# Substitutions in a nanobody against a PemK/MazF family toxin

The target is a bacterial type II toxin-antitoxin system PemK/MazF family toxin.

Target sequence: MRRIVRGEVWIVDLGYQGKIRPCVVISQEPEDIDRDLRTVAPFTTQPRRSRFEVPLDVPALSREKSVVDAQNLMTTTSSKFLRKVGRLSGVQLDEVCAAARAWLEL

Starting nanobody (VHH), numbered sequentially along the chain: QLQLVESGGGLVQAGGSMRLSCAASGFLDDDIFGWHRQAPGKQRELVAKIDRGVTSYGDSVKGRFTISRDNTKNTVYLQMNSLKVEDTAVYYCAALRIKGLDIKAYWGQGTQVTVSS

In silico complex, binder last:
């Protein structure tokens, strides 16, 4: 089982509709007794200035500022993770997770 | 723009072997290539993937199928051994071209593989 670590940015195959998106991993690594699942938040190309969107500056991955849609959380298996392309800073990850917590009222 | 053309599909008896080929109009070293399949009434599934020499396989085909690429011929192969009736599907060659957060996917038209008992 590949390691897919919280805060990493991966290209993920998001299922039936053939959508493939860059996503931030926000869940922890499962242990052997857990299910082989990860929860991710996708980058969006159509931001709408929602309070659950997180603008990030990730110059290694994009010349423009990027936006993570922390409202659109998705959970899938490790086999859907195609390639690691980067990793967020601790501060950036905290911002994404804070937006996700706010969305979920946690 | 990347063009992908599959060949090598057809009818084969269970237990037999078949090799699919995918001719590409041009490789980049870091393109990811894969074979997907779609059986009638089922979702398309990833069968095999090759990313700069690293291969991975779906659980149902591990040990029976081998993906490879030949950069001098711009061709990706899927060697299928010990074929089962359950392997019957349309097989698609796919490529992903990744530049940072920008992703382009390219698909072939597909080739039918039919495994008879």

All structures and changes in binding described here are computed predictions rather than measurements.

## CDR3 and CDR2

Q: With the starting nanobody as the reference, what does L96I do in CDR3?

A: Predicted binding is essentially unchanged. Leucine and isoleucine both rest against the target's Ile20, which suggests that this hydrophobic contact tolerates a shift in where the side chain branches. The substitution is not kept.

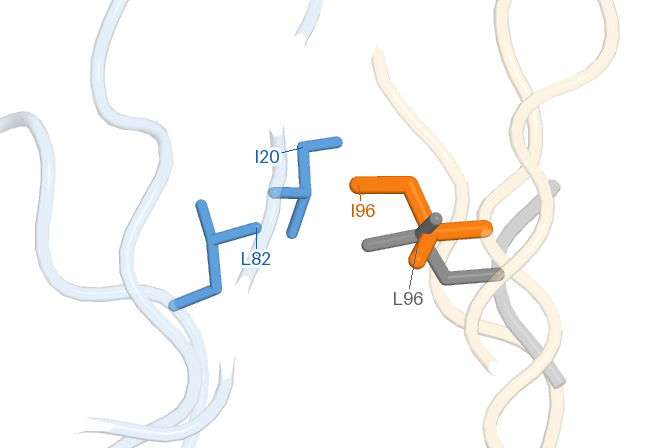
L96I beside target Ile20 and Leu82, with the old side chain in gray, the new one in orange and target residues in blue. The close-ups each come from a single predicted structure, whose polar contacts are dashed; the text goes by what most predictions agree on, which may be fewer bonds.

Q: How does D51S/L101W, which alters CDR2 and CDR3 together, compare?

A: It scores far below the reference. The binder's Asp51 forms a salt bridge with target Arg83, while its Leu101 lies against target Pro22, Phe43 and Leu61. Serine removes the charge and tryptophan adds considerable bulk, but the design cannot be placed reliably on the target, and the loss cannot be assigned to either substitution.

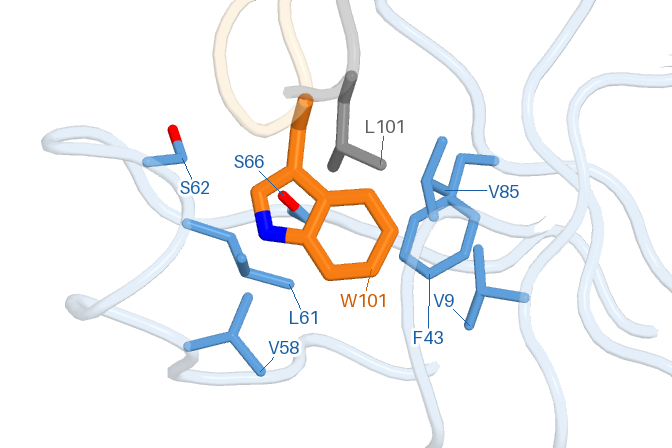
L101W with target residues including Val9, Phe43, Leu61 and Val85.

Q: What about L101P on its own?

A: Predicted binding is much weaker, and no dependable bound arrangement emerges. Besides its hydrophobic contacts, the binder's Leu101 shares a backbone-to-backbone hydrogen bond with target Leu61. Proline has no amide hydrogen to donate and restricts the backbone, so it may disrupt both that pairing and the shape of CDR3.

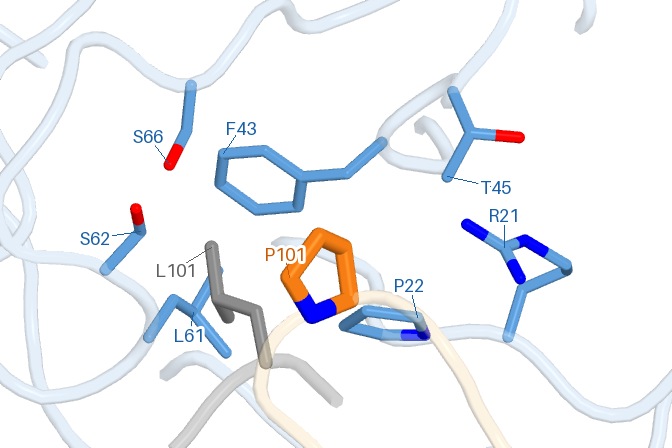
L101P with target residues including Pro22, Phe43 and Leu61.

Q: What happens with G100Y at the neighbouring CDR3 position?

A: The modelled interface deteriorates. The binder's Gly100 only grazes target Ile11, Leu61 and Val85, whereas tyrosine settles against target Leu61 and Ser62. The added contact does not explain the loss. One possibility is that the loop needs a conformation that glycine adopts more easily than tyrosine.

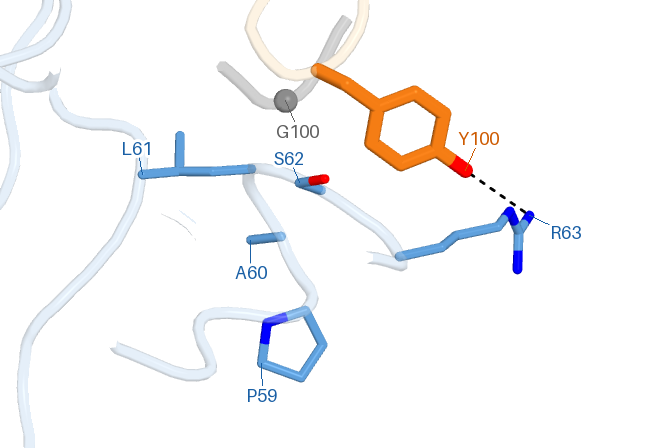
G100Y beside the target stretch from Pro59 to Arg63.

Q: How does L101M fare?

A: It is predicted to strengthen binding, and this design becomes the reference. The binder's Met101 keeps the contacts with target Phe43 and Leu61 and the backbone hydrogen bond to Leu61, although it gives up target Pro22. Methionine is hydrophobic like leucine but unbranched and more flexible, which may let it fit more comfortably between these target loops.

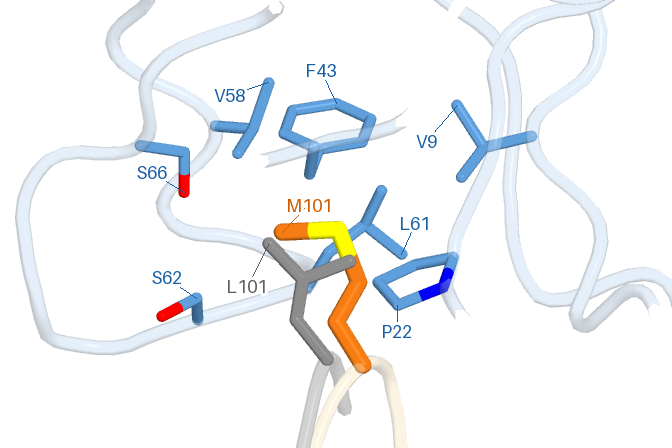
L101M with target residues including Pro22, Phe43, Val58 and Leu61.

## The CDRs facing target Arg83 and Ile11

Q: With Met101 carried forward, what is the effect of D51T/R52N in CDR2?

A: The design scores far below the reference. Replacing the binder's Arg52 removes a positive charge close to target Arg83, and Asn52 makes no lasting contact. Meanwhile, Thr51 only brushes target Leu82 and Arg83, where Asp51 has a salt bridge. Binder Asp30 gains some contact with Arg83 without rescuing the design. The lost bridge is a plausible cause, though the pair does not isolate it.

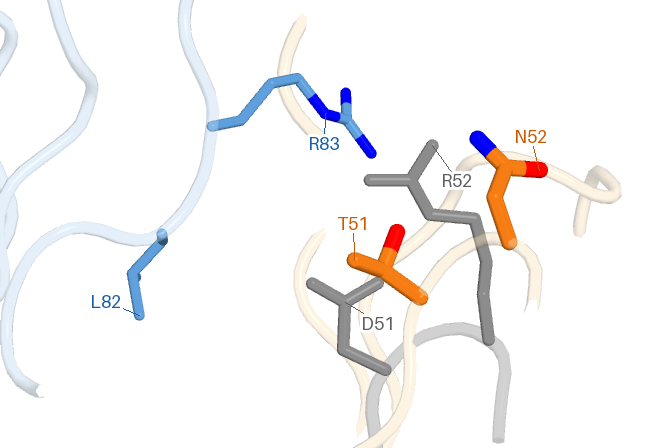
D51T/R52N beside target Leu82 and Arg83.

Q: What follows from I32R/I103T, in CDR1 and CDR3?

A: Predicted binding is far weaker, and the nanobody's position on the target becomes uncertain. In the reference, binder Ile103 covers target Ile11, Ile20, Arg21 and Pro22, and binder Ile32 sits at the edge of target Leu82 and Arg83. Threonine offers less hydrophobic surface to the first patch, and arginine could be repelled by Arg83 in the second. Either or both may be responsible.

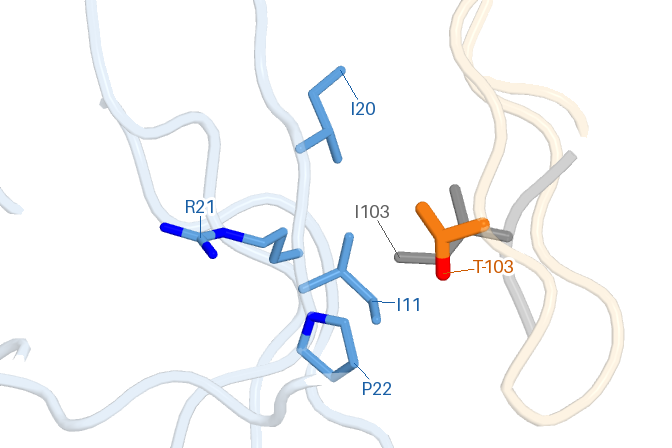
I103T with target Ile11, Ile20, Arg21 and Pro22.

Q: What does I98V do in CDR3 of this reference?

A: It is predicted to weaken binding. The binder's Ile98 leans on target Ile11 and Arg83, and valine, one carbon smaller, hardly reaches either. Binder Met101 gains a backbone hydrogen bond to target Arg21, but that apparently fails to make up for the looser packing. The reference keeps Ile98.

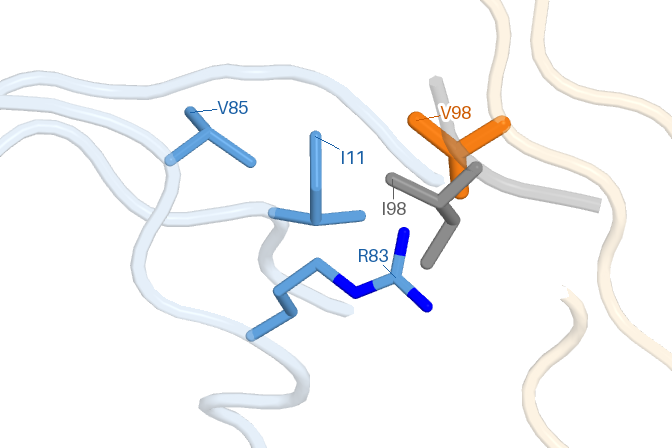
I98V with target Ile11, Arg83 and Val85.

Q: How does D51E, a longer acidic side chain in CDR2, compare?

A: The modelled interface deteriorates sharply. The binder's Glu51 still forms a salt bridge with target Arg83, but its Asp30 loses the bridge to that same residue. New contacts appear between binder Arg44 and target Lys80, and between binder Leu96 and target Leu82. The extra methylene seems to shift how the nanobody sits, implying that reach matters here as well as charge.

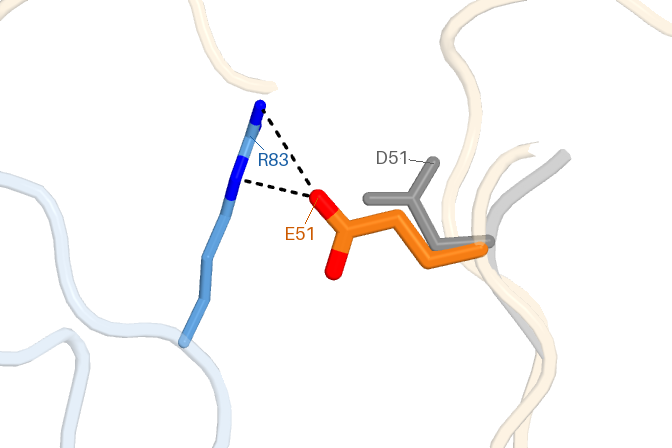
D51E beside target Arg83, with the old binder laid onto the new pose.

Q: And I103F, which puts an aromatic ring into CDR3?

A: This design scores far below the reference. The binder's Phe103 still meets target Ile11, Ile20 and Arg21, but lacks isoleucine's contact with Pro22. That modest difference hardly accounts for so large a drop. A flat, rigid ring may match this surface less well than a compact, branched side chain.

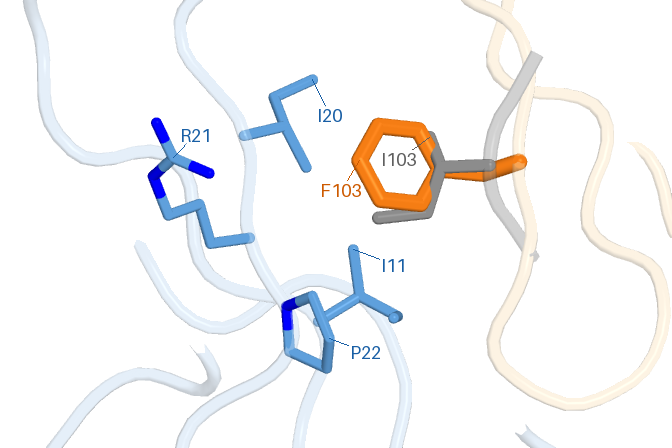
I103F with target Ile11, Ile20, Arg21 and Pro22.

## CDR3 at target Phe43 and Leu61

Q: What is the result of M101S?

A: Predicted binding is much weaker. The binder's Ser101 makes a backbone hydrogen bond to target Arg21, but loses methionine's contacts with target Phe43 and Leu61 along with the backbone pairing to Leu61. A small polar side chain probably leaves this hydrophobic site unfilled and the loop poorly anchored.

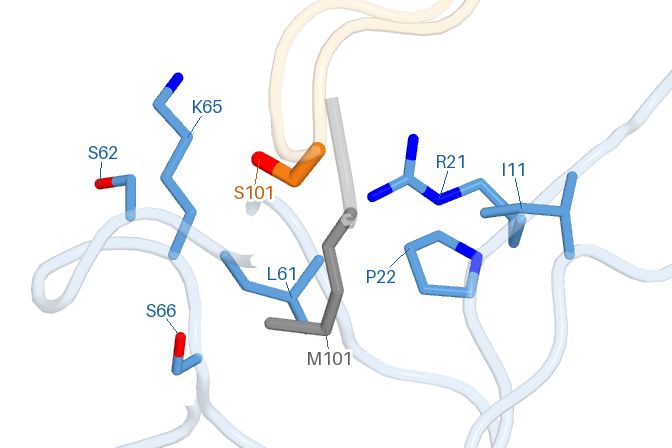
M101S with target residues including Arg21, Pro22 and Leu61.

Q: How does the larger side chain of M101W fare?

A: It scores below the reference. The binder's Trp101 spreads across target Val9, Phe43, Val58, Ala60, Leu61, Val85 and Gly86, and hydrogen bonds to the backbone of Val85. However, the backbone pairing with Leu61 disappears, as does the salt bridge from binder Asp30 to target Arg83. Making room for the ring appears to cost more than the broader contact returns.

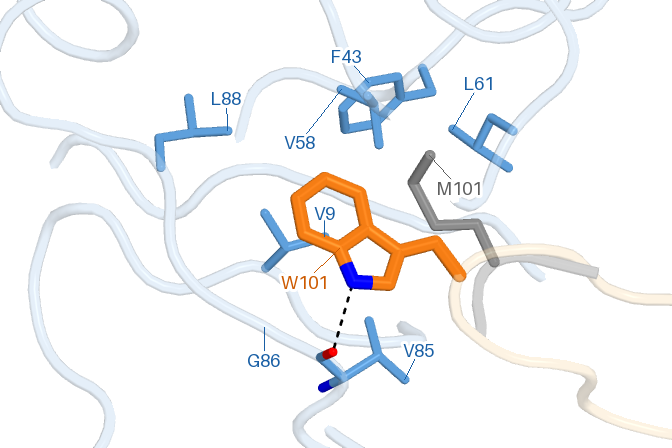
M101W with target residues including Val9, Phe43, Leu61 and Val85.

Q: What does M101N do at the same position?

A: It is predicted to weaken binding, so Met101 stays. Asparagine preserves the backbone pairing with target Leu61 and hydrogen bonds to target Arg21, but gives up the hydrophobic contact with Phe43 and Leu61. Leucine and methionine each supply both the packing and the pairing, which may be why they suit this site.

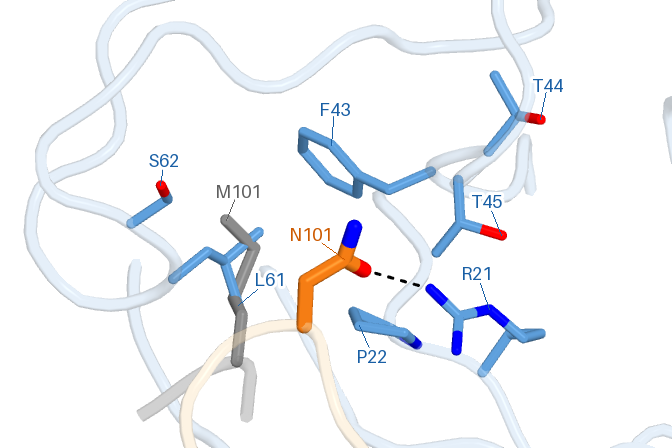
M101N with target residues including Arg21, Phe43 and Leu61.

## Around target Ile20, Leu82 and Arg83

Q: What happens when F33I/L96I changes CDR1 and CDR3 together?

A: The modelled interface improves, and this design becomes the reference. Binder position 33 makes no sustained target contact with either side chain, while Ile96 keeps target Ile20 and adds Leu82. The framework also engages: binder Arg44 gains a salt bridge with target Asp13 and a backbone hydrogen bond to Lys80, and binder Leu46 pairs backbones with target Ser79.

L96I alone is neutral in the starting nanobody, so F33I may act indirectly by changing how the binder is seated. Neither substitution is tested alone alongside Met101, however, and the credit belongs to the pair.

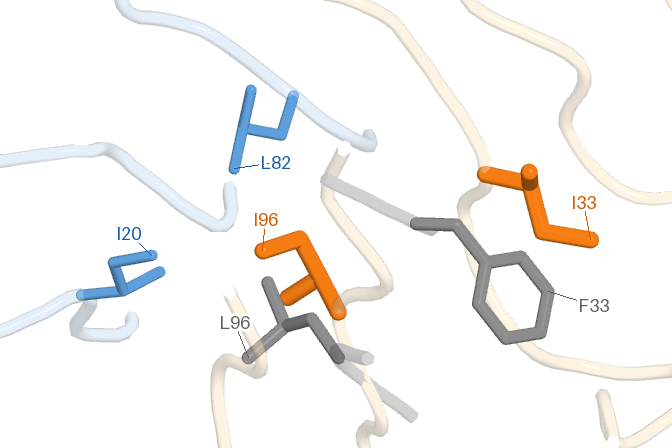
F33I/L96I with target Ile20 and Leu82.

Q: On that reference, what is the effect of D30E/R52N in CDR1 and CDR2?

A: Predicted binding stays about level, and the pair is not kept. The binder's Glu30 retains the backbone hydrogen bond to target Arg83 but loses aspartate's salt bridge. Its Asn52 removes a like charge near Arg83, along with most of arginine's contact there, and its Lys49 no longer rests on target Leu82. Reduced repulsion may offset the lost contacts. The result also points toward D51T as the likelier problem in D51T/R52N.

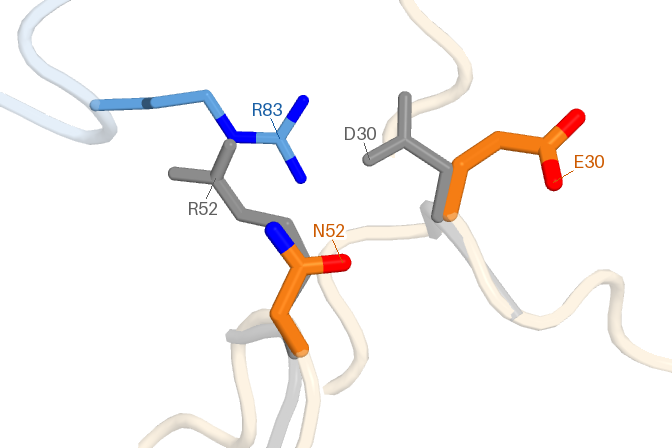
D30E/R52N beside target Arg83.

Q: What does I32E, an added negative charge in CDR1, do?

A: The design scores far below the reference and yields no trustworthy model of the complex. In the reference, the binder's Ile32 now nestles against target Leu82 and Arg83. Although glutamate could in principle pair with arginine, this position seems to need a nonpolar surface. Burying a charge beside Leu82 may be costly, which would also fit the result for I32R/I103T.

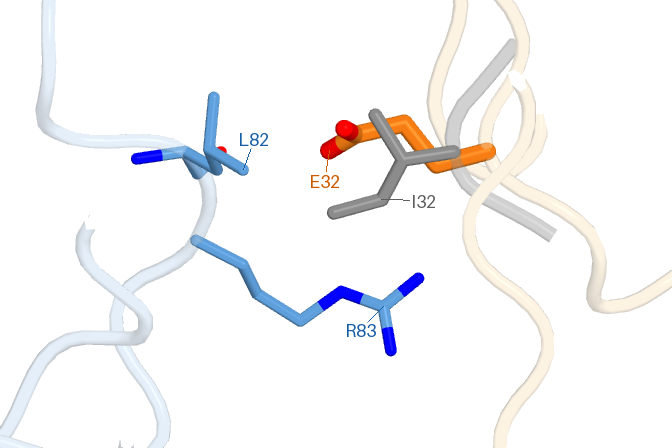
I32E beside target Leu82 and Arg83, with the variant laid onto the earlier design's pose.

Q: How does I98V fare in the reference that carries F33I/L96I?

A: Predicted binding is stronger, and the substitution is kept. The binder's Val98 stays against target Ile11 but lets go of Arg83, and binder Lys49 loses its packing with target Leu82. These contacts do not explain the gain. Since the same substitution scores below the earlier reference, where valine hardly reaches Ile11, F33I/L96I may have positioned CDR3 so that a smaller side chain fits.

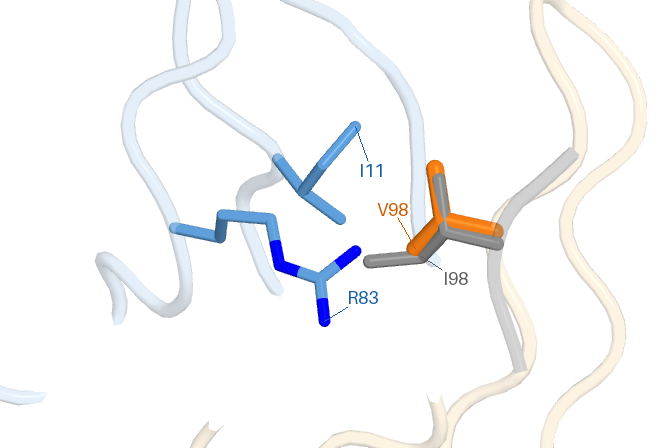
I98V with target Ile11 and Arg83.

## The whole interface

The best design carries F33I/L96I/I98V/L101M. It scores far above the starting nanobody, and its interface is predicted with confidence.

Final sequence: QLQLVESGGGLVQAGGSMRLSCAASGFLDDDIIGWHRQAPGKQRELVAKIDRGVTSYGDSVKGRFTISRDNTKNTVYLQMNSLKVEDTAVYYCAAIRVKGMDIKAYWGQGTQVTVSS

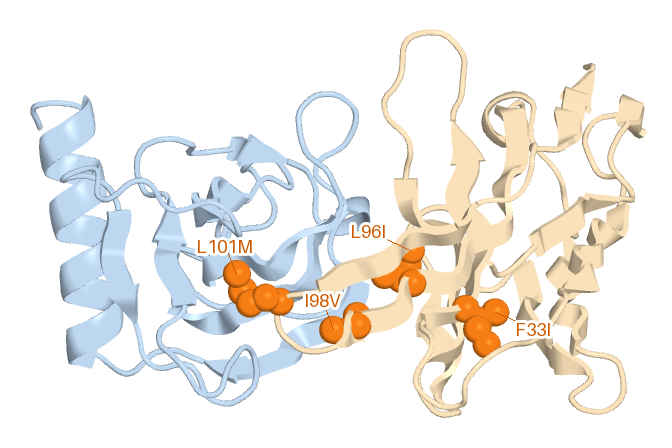
The final complex, with the target in pale blue, the binder in pale orange and the side chains of F33I/L96I/I98V/L101M as orange spheres.

Q: What do the predictions favor in a binder for this target?

A: In CDR3, they favor medium-sized, nonaromatic hydrophobic side chains. Methionine does best at binder position 101, where it contacts target Phe43 and Leu61 while keeping the backbone pairing with Leu61. Binder Ile103 suits the patch formed by target Ile11, Ile20 and Pro22. Binder Ile96 and Val98 meet target Ile20 and Ile11 respectively, although valine is preferred only with F33I/L96I present.

Around target Arg83, they favor a short acidic side chain at binder position 51 and a hydrophobic one, isoleucine, at position 32. Binder Asp30 adds another salt bridge to Arg83, though it can be exchanged together with Arg52 at little predicted cost. The binder's framework extends the interface, with Arg44 reaching target Asp13 and Lys80, and Leu46 meeting target Ser79 and Leu82.

The predictions argue against proline, small polar residues or tryptophan at binder position 101, tyrosine at 100, phenylalanine at 103, and glutamate at 32 or 51. Extra contact or a complementary charge does not by itself improve the modelled interface, and a small change in side-chain size is worth reassessing once other positions have changed.